# Changes to a minibinder against PilT

The target was the twitching motility protein PilT from Sphingomonadaceae.

Target sequence: MRLLLDTHALIWWLEDSPHLGPVSRALIADADNDVLVSIVSLWEITIKWWVGKLAQSGSHFAELLDDQRIDLLPVTAEHIRALDTLAFHHGDPFDHLILAQAERERLMVVTSDRQMALYGVPCIEAAK

Starting binder sequence: MTEEQEKEVKKLAKRVVRAVRYGKRTGDYSQSVEKFEELEDYLYSNLTPMEAIEVLLALGPYLQ

Predicted starting complex, target first:
Amino acid sequence: MRLLLDTHALIWWLEDSPHLGPVSRALIADADNDVLVSIVSLWEITIKWWVGKLAQSGSHFAELLDDQRIDLLPVTAEHIRALDTLAFHHGDPFDHLILAQAERERLMVVTSDRQMALYGVPCIEAAK
Amino acid sequence: MTEEQEKEVKKLAKRVVRAVRYGKRTGDYSQSVEKFEELEDYLYSNLTPMEAIEVLLALGPYLQ
């Protein structure tokens, strides 16, 4: 499987949080699966760290990802074009870009946000 | 972005920057969290996803 972690799923995986369910943990830990994280999630984390919403910076999480050899997905022009085909909802712009990347790259999104399933992109429940 | 949206974004962003600088000086980040959430609410309700991302990225150098 090719998995794209959303920002919360990424944080929960790297912090070993019980919010990440055992099914999702098994999928992420399976060496036969390709696990990716968007660079957009690192930007979101860093901004939230600067304002005091998160205790750790994006660079801290980037070091942890490198240790686990989880691939970072850059933003491309094709990902920006994919935004044109998503249904418009008012909400988190980082989530919209992550969904556009998942659609373009044919990735399954690991998320606990039910609103992400509304865009028609394959999703895996992070809490399970 | 409209001219009115740009004015509102600049106002909200300036409040975030001031609150973060206060937080760095004092260790009290409660105002920076509150002001950032006010900015987010405006962005999410009034701008496209790409416009909102551009604002948040442009804000970054001022928060560091």

All structures and binding effects here are computed estimates that experiments would have to confirm.

## 1. Ser45→Gln

Mutant Ser45→Gln. Predicted outcome: about the same affinity as the starting design, which remained the baseline. Ser45, in binder helix 2, had made a backbone hydrogen bond with target His90, whereas Gln45 found no lasting partner. That bond apparently contributed little.

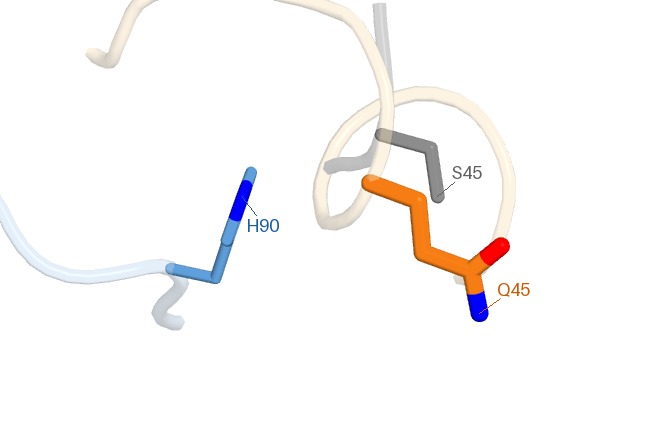
Ser45→Gln near target His90, with the old side chain in gray, the new one in orange and the target's residues in blue. Throughout, dashed lines are the polar contacts of just the one model drawn; the text goes by what most predictions agree on, which may be fewer bonds.

## 2. Asn46→Arg/Gly60→Ser

Our model suggested that Asn46→Arg/Gly60→Ser greatly enhanced recognition of the target, and this mutant became the baseline. In helix 3, Gly60 had only grazed target Trp50. Ser60 rested against that ring and hydrogen-bonded to target Trp43, as a small hydroxyl side chain is well suited to do. In helix 2, Arg46 brushed target His90, where Asn46 had made no steady contact.

Binder Ile53 and Leu56 also gained packing on target Trp43, and binder Tyr44 formed a backbone-to-backbone hydrogen bond with target Gly91. The contacts pointed toward Ser60, but neither change was tested alone.

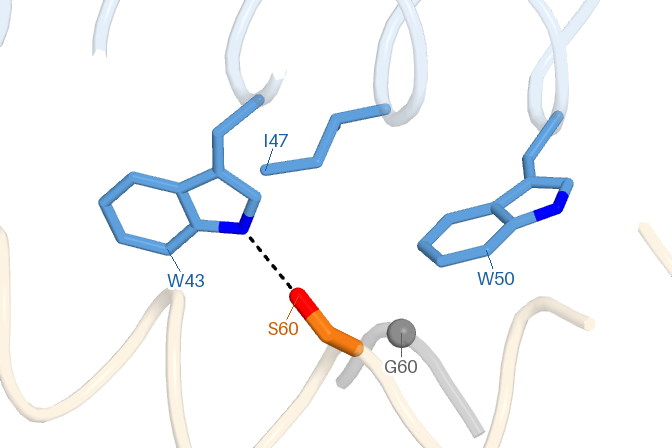
Gly60→Ser with target Trp43, Ile47 and Trp50.

## 3. Phe36→Leu/Ser45→Glu

The Phe36→Leu/Ser45→Glu changes seemed to hurt predicted binding badly and were dropped. In the baseline's helix 2, Phe36 lay against target Ile47 and Val51, while Ser45 skimmed target His90. The mutant could not be placed reliably on the target. Leucine may have underfilled the hydrophobic patch, although the new charge at position 45 could also have mattered.

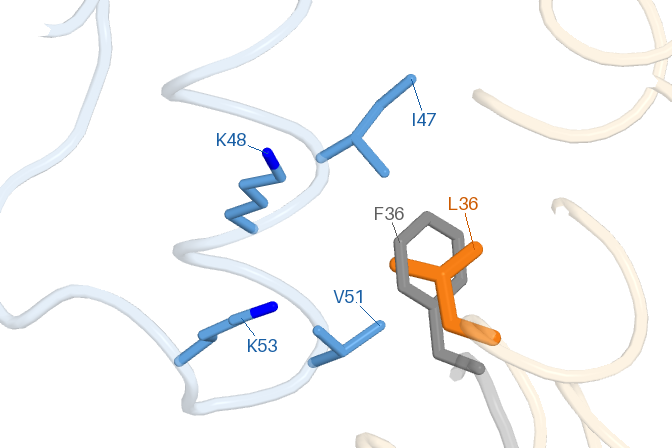
Phe36→Leu with target Ile47, Lys48, Val51 and Lys53.

## 4. Leu47→Met

Carrying Leu47→Met, the modelled complex appeared less stable than the baseline, so leucine stayed. In the loop between binder helices 2 and 3, Leu47 had lightly touched target His89 and His90. Met47 held neither contact, though binder Pro49 gained packing on target Pro93. These small shifts did not clearly explain the loss.

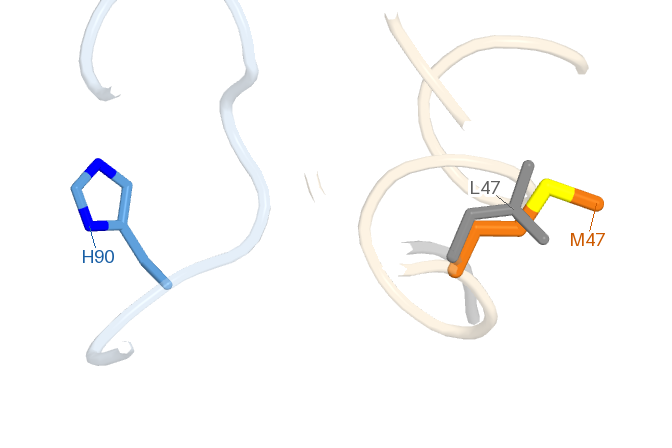
Leu47→Met near target His90.

## 5. Leu57→Met/Ser60→Gly

Leu57→Met/Ser60→Gly was predicted to be detrimental to binding relative to the baseline and was not kept. In helix 3, Met57 leaned on target Trp43 as leucine had. Gly60, however, lost the hydrogen bond to Trp43 and most of the contact with target Trp50, making removal of the serine the likelier cause. Binder Phe36 gained contact with target Lys53, which evidently did not compensate.

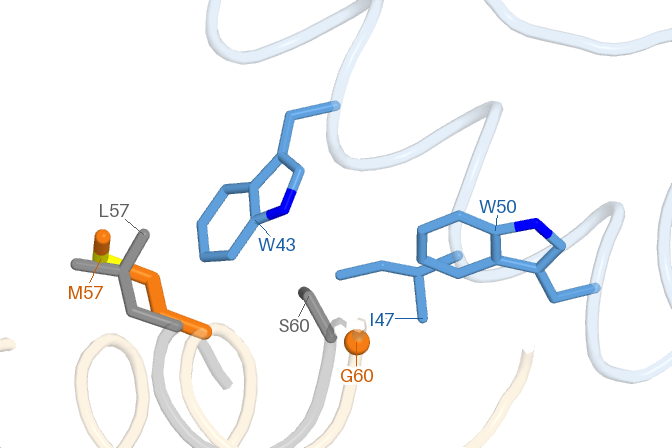
Leu57→Met/Ser60→Gly with target Trp43, Ile47 and Trp50.

## 6. Met50→Leu

Mutant Met50→Leu. Predicted outcome: essentially unchanged affinity, so the baseline stood. Met50, early in helix 3, had reached target Ile80, while the shorter leucine had no regular partner. This hydrophobic contact seemed dispensable.

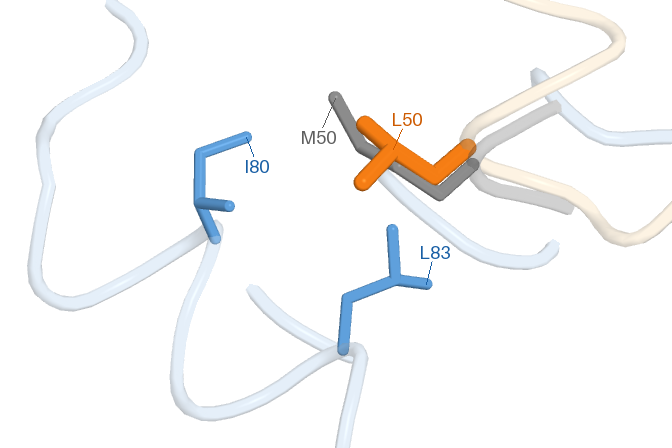
Met50→Leu with target Ile80 and Leu83.

## 7. Glu37→Asp

Our model suggested that Glu37→Asp had little effect on recognition of the target, and glutamate was retained. Glu37, in helix 2, both packed against target Lys53 and formed a salt bridge with it. The shorter aspartate kept only the salt bridge, implying that the extra packing added little.

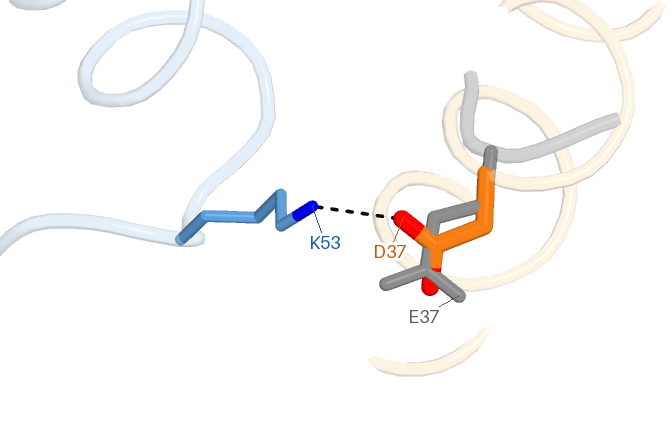
Glu37→Asp beside target Lys53.

## 8. Pro49→Leu

The Pro49→Leu change seemed to do little to predicted binding and was left out. At the start of helix 3, proline had sat against target His89 and His96. Leucine met target Leu83, Pro93 and His96, but binder Ile53 lost its packing on target Trp43. The gains and losses may have cancelled.

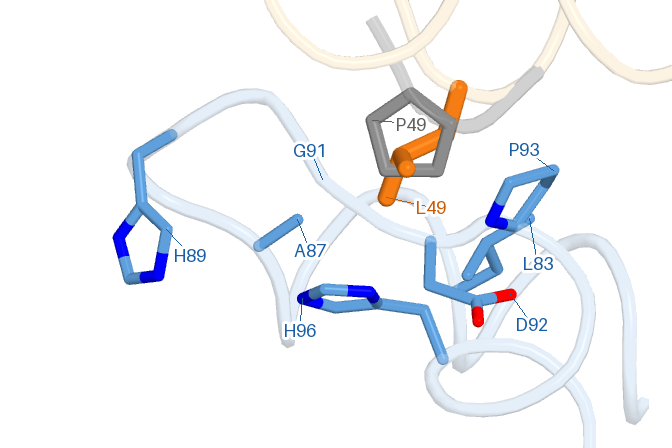
Pro49→Leu among target residues including Leu83, His89, Pro93 and His96.

## 9. Val33→Tyr/Arg46→Asn

Carrying Val33→Tyr/Arg46→Asn, the modelled complex appeared far less stable than the baseline, and both changes were discarded. In helix 2, Val33 had fitted against target Gly52 and Lys53, and Arg46 had just reached target His90. No dependable binding arrangement emerged for the mutant. Tyrosine may have been too bulky beside the target's loop, but its effect could not be separated from the return to Asn46.

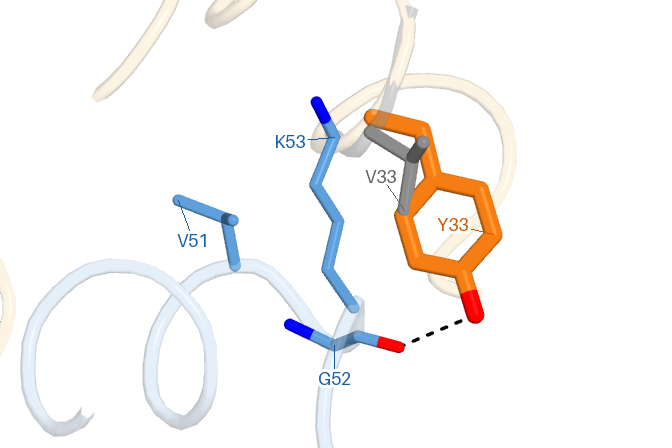
Val33→Tyr with target Val51, Gly52 and Lys53.

## 10. Val16→Ile

Val16→Ile was predicted to be roughly neutral for binding, leaving the baseline as it was. Either residue at this helix 1 position made only glancing contact with target Val51. Packing of binder Ile53 on target Trp43 and of binder Ser60 on target Trp50 was lost, without an evident cost.

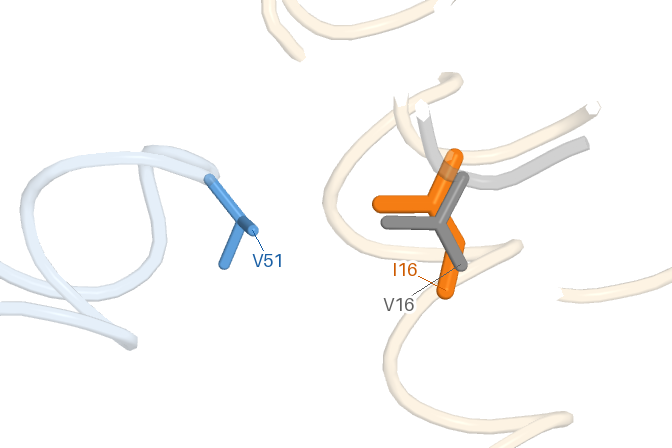
Val16→Ile near target Val51.

## 11. Phe36→Leu/Arg46→Tyr

Mutant Phe36→Leu/Arg46→Tyr. Predicted outcome: a large loss of affinity, so neither change was kept. Phe36 had covered target Ile47 and Val51, and Arg46 had lain at the edge of target His90. The mutant's position on the target was uncertain. This second severe loss involving Leu36 suggested that the aromatic ring mattered, though both mutants carried another change.

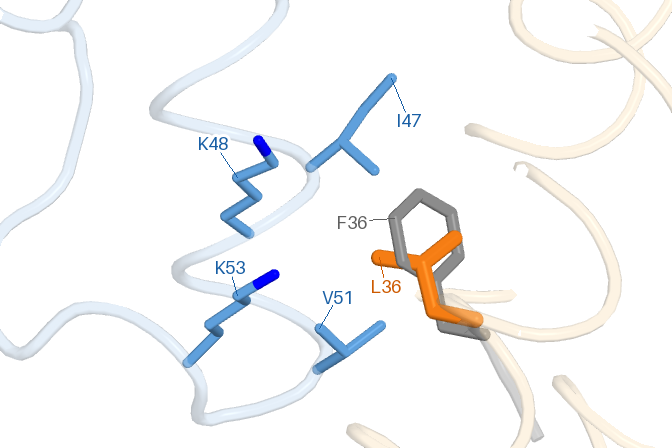
Phe36→Leu beside target Ile47, Lys48, Val51 and Lys53.

## 12. Val16→Phe

Our model suggested that Val16→Phe severely hindered recognition of the target, and valine stayed. The mutant gave no trustworthy complex, which Val16's faint contact with target Val51 could hardly explain. Since isoleucine had been tolerated, the much larger ring may have crowded the binder's own helices or the rim of the interface.

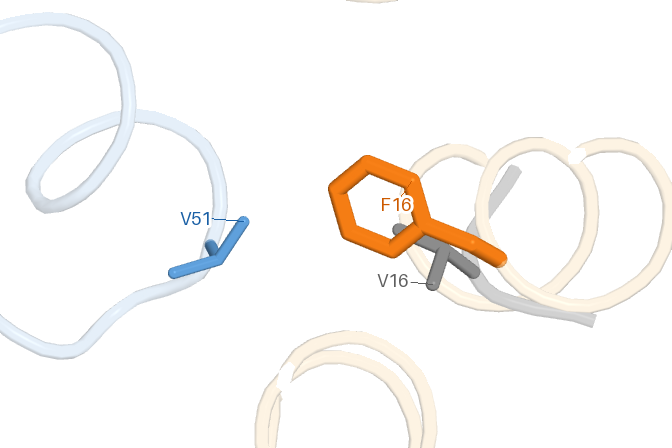
Val16→Phe near target Val51.

## 13. Ser45→Asn/Ile53→Leu

The Ser45→Asn/Ile53→Leu changes seemed to help predicted binding, and both entered the baseline. Asn45 only brushed target His90, as serine had. In helix 3, Leu53 kept isoleucine's contacts with target Trp43, Pro93 and Leu97 and added target Phe94. Leucine branches farther from the backbone and may have fitted this hydrophobic surface better, although a contribution from Asn45 could not be excluded.

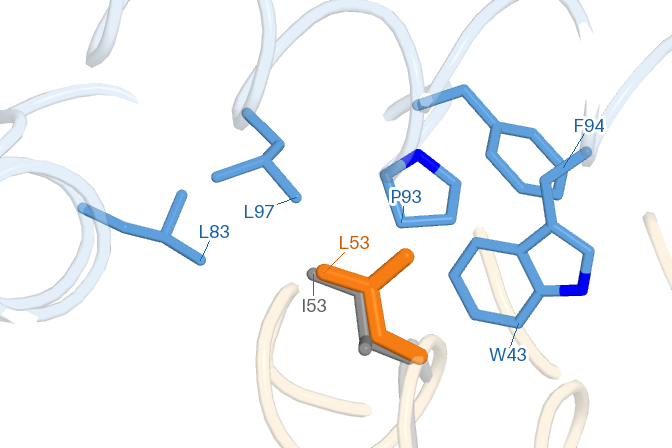
Ile53→Leu with target Trp43, Leu83, Pro93, Phe94 and Leu97.

## 14. Leu56→Phe

Carrying Leu56→Phe, the modelled complex appeared more stable than the baseline, which this mutant replaced. Leu56, in helix 3, had contacted target Trp43, Ile47 and Phe94. Phenylalanine kept these and extended to target Pro93, its broad ring probably filling the aromatic patch more fully. Meanwhile, target Lys53 gained packing from binder Phe36 and lost its salt bridge with binder Glu40.

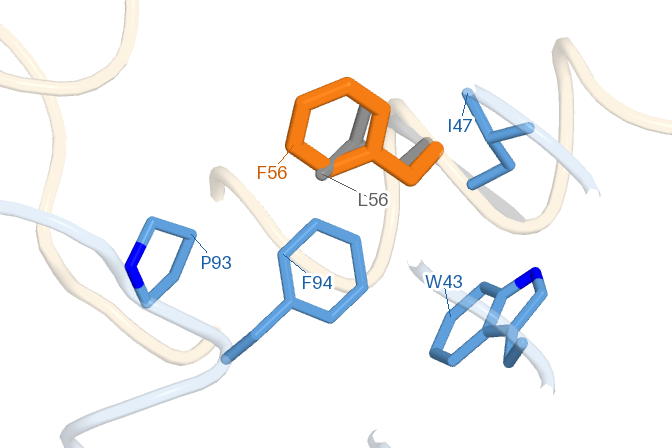
Leu56→Phe with target Trp43, Ile47, Pro93 and Phe94.

## 15. Ser32→Tyr/Leu53→Ile

Ser32→Tyr/Leu53→Ile was predicted to be highly detrimental to binding relative to the baseline and was rejected. Ser32, in helix 2, had hydrogen-bonded to the backbone of target Val51, while Leu53 lay on target Pro93, Phe94 and Leu97. The mutant had no convincing placement. Because earlier baselines had accommodated Ile53, the bulky tyrosine was the stronger suspect.

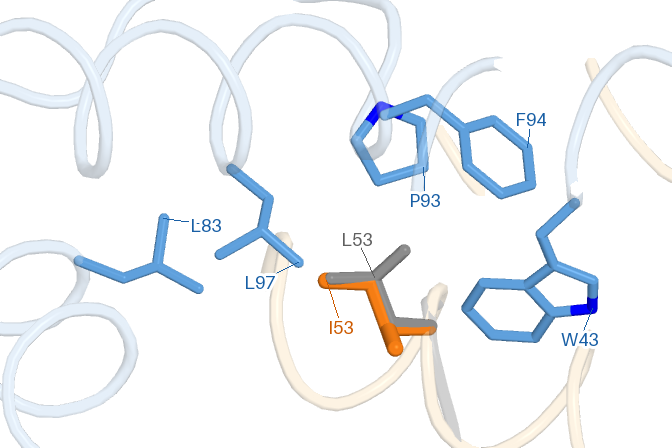
Leu53→Ile, with the mutant laid onto the earlier design's pose, beside target Trp43, Leu83, Pro93, Phe94 and Leu97.

## 16. Ser32→Leu

Mutant Ser32→Leu. Predicted outcome: a large loss of affinity, so serine remained. This change alone left the binder without a reliable position on the target. Leucine has no hydroxyl to bond with the backbone of target Val51. Tyrosine had offered one, but on a far longer side chain, so the site probably required a small residue able to hydrogen-bond at close range.

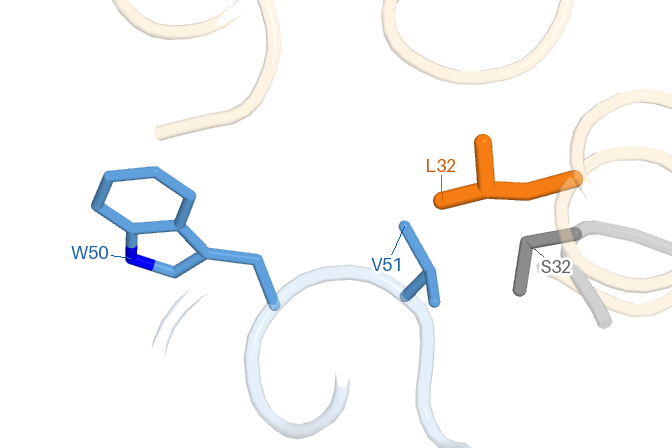
Ser32→Leu with target Trp50 and Val51.

## 17. Leu63→Asn

Our model suggested that Leu63→Asn hindered recognition of the target, and the baseline held. Leu63, at the end of helix 3, had rested on target Trp50, whereas the polar asparagine made no sustained contact. Binder Val16, Val20 and Leu59 now met that ring, but binder Ser60 lost both its packing there and its hydrogen bond to target Trp43. Leucine may therefore have helped seat this end of the helix.

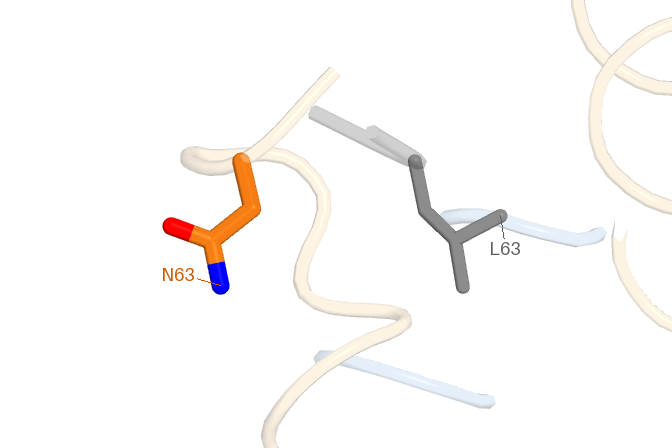
Leu63→Asn, with the old binder laid onto the new pose and no target residue close enough to be drawn.

## 18. Leu57→Met

The Leu57→Met change seemed to make little difference to predicted binding and was not adopted. Both hydrophobic side chains lay against target Trp43. Although the baseline had changed since mutant 5, this supported the inference that the loss there came from Ser60→Gly.

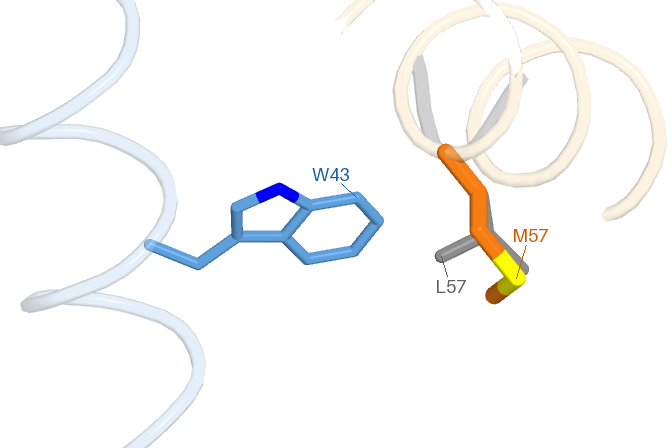
Leu57→Met beside target Trp43.

## The best design

Final binder sequence: MTEEQEKEVKKLAKRVVRAVRYGKRTGDYSQSVEKFEELEDYLYNRLTPMEALEVFLALSPYLQ

The best design was mutant 14, which differed from the start by Ser45→Asn/Asn46→Arg/Ile53→Leu/Leu56→Phe/Gly60→Ser. It was predicted to bind far better than the starting design, and its interface was modelled with confidence.

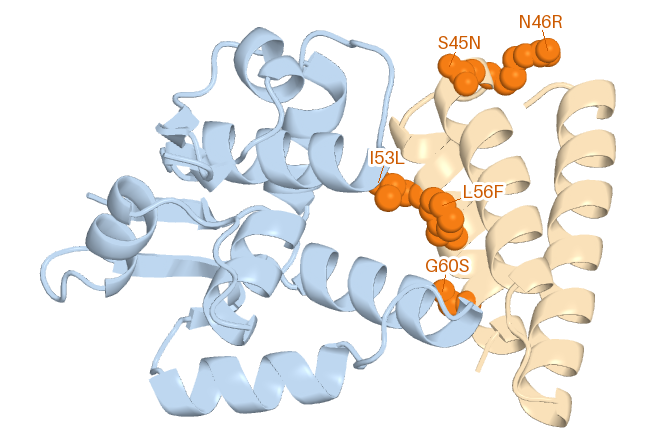
The whole final complex, with the target in pale blue, the binder in pale orange and the side chains that differ from the start as orange spheres.

## What PilT wanted from a binder

On binder helix 3, the predictions favored a hydrophobic face covering target Trp43, Ile47, Pro93, Phe94 and Leu97, with Leu53, an aromatic Phe56, and leucine or methionine at 57. Farther along, they favored a small hydrogen-bonding Ser60 against target Trp43 and a nonpolar Leu63 on target Trp50.

On binder helix 2, they favored Ser32 bonded to the backbone of target Val51, and accepted either acidic residue at 37 opposite target Lys53. Compact Val33 and aromatic Phe36 also looked preferable, though that evidence came from paired changes. Binder Tyr44 and Ala52 contacted target Pro93 but were never varied, while positions 45, 49 and 50 tolerated some substitution.

The predictions argued against bulky residues at binder position 32, phenylalanine at 16, methionine at 47 and asparagine at 63. With less certainty, they also disfavored tyrosine at 33, leucine at 36 and glycine at 60.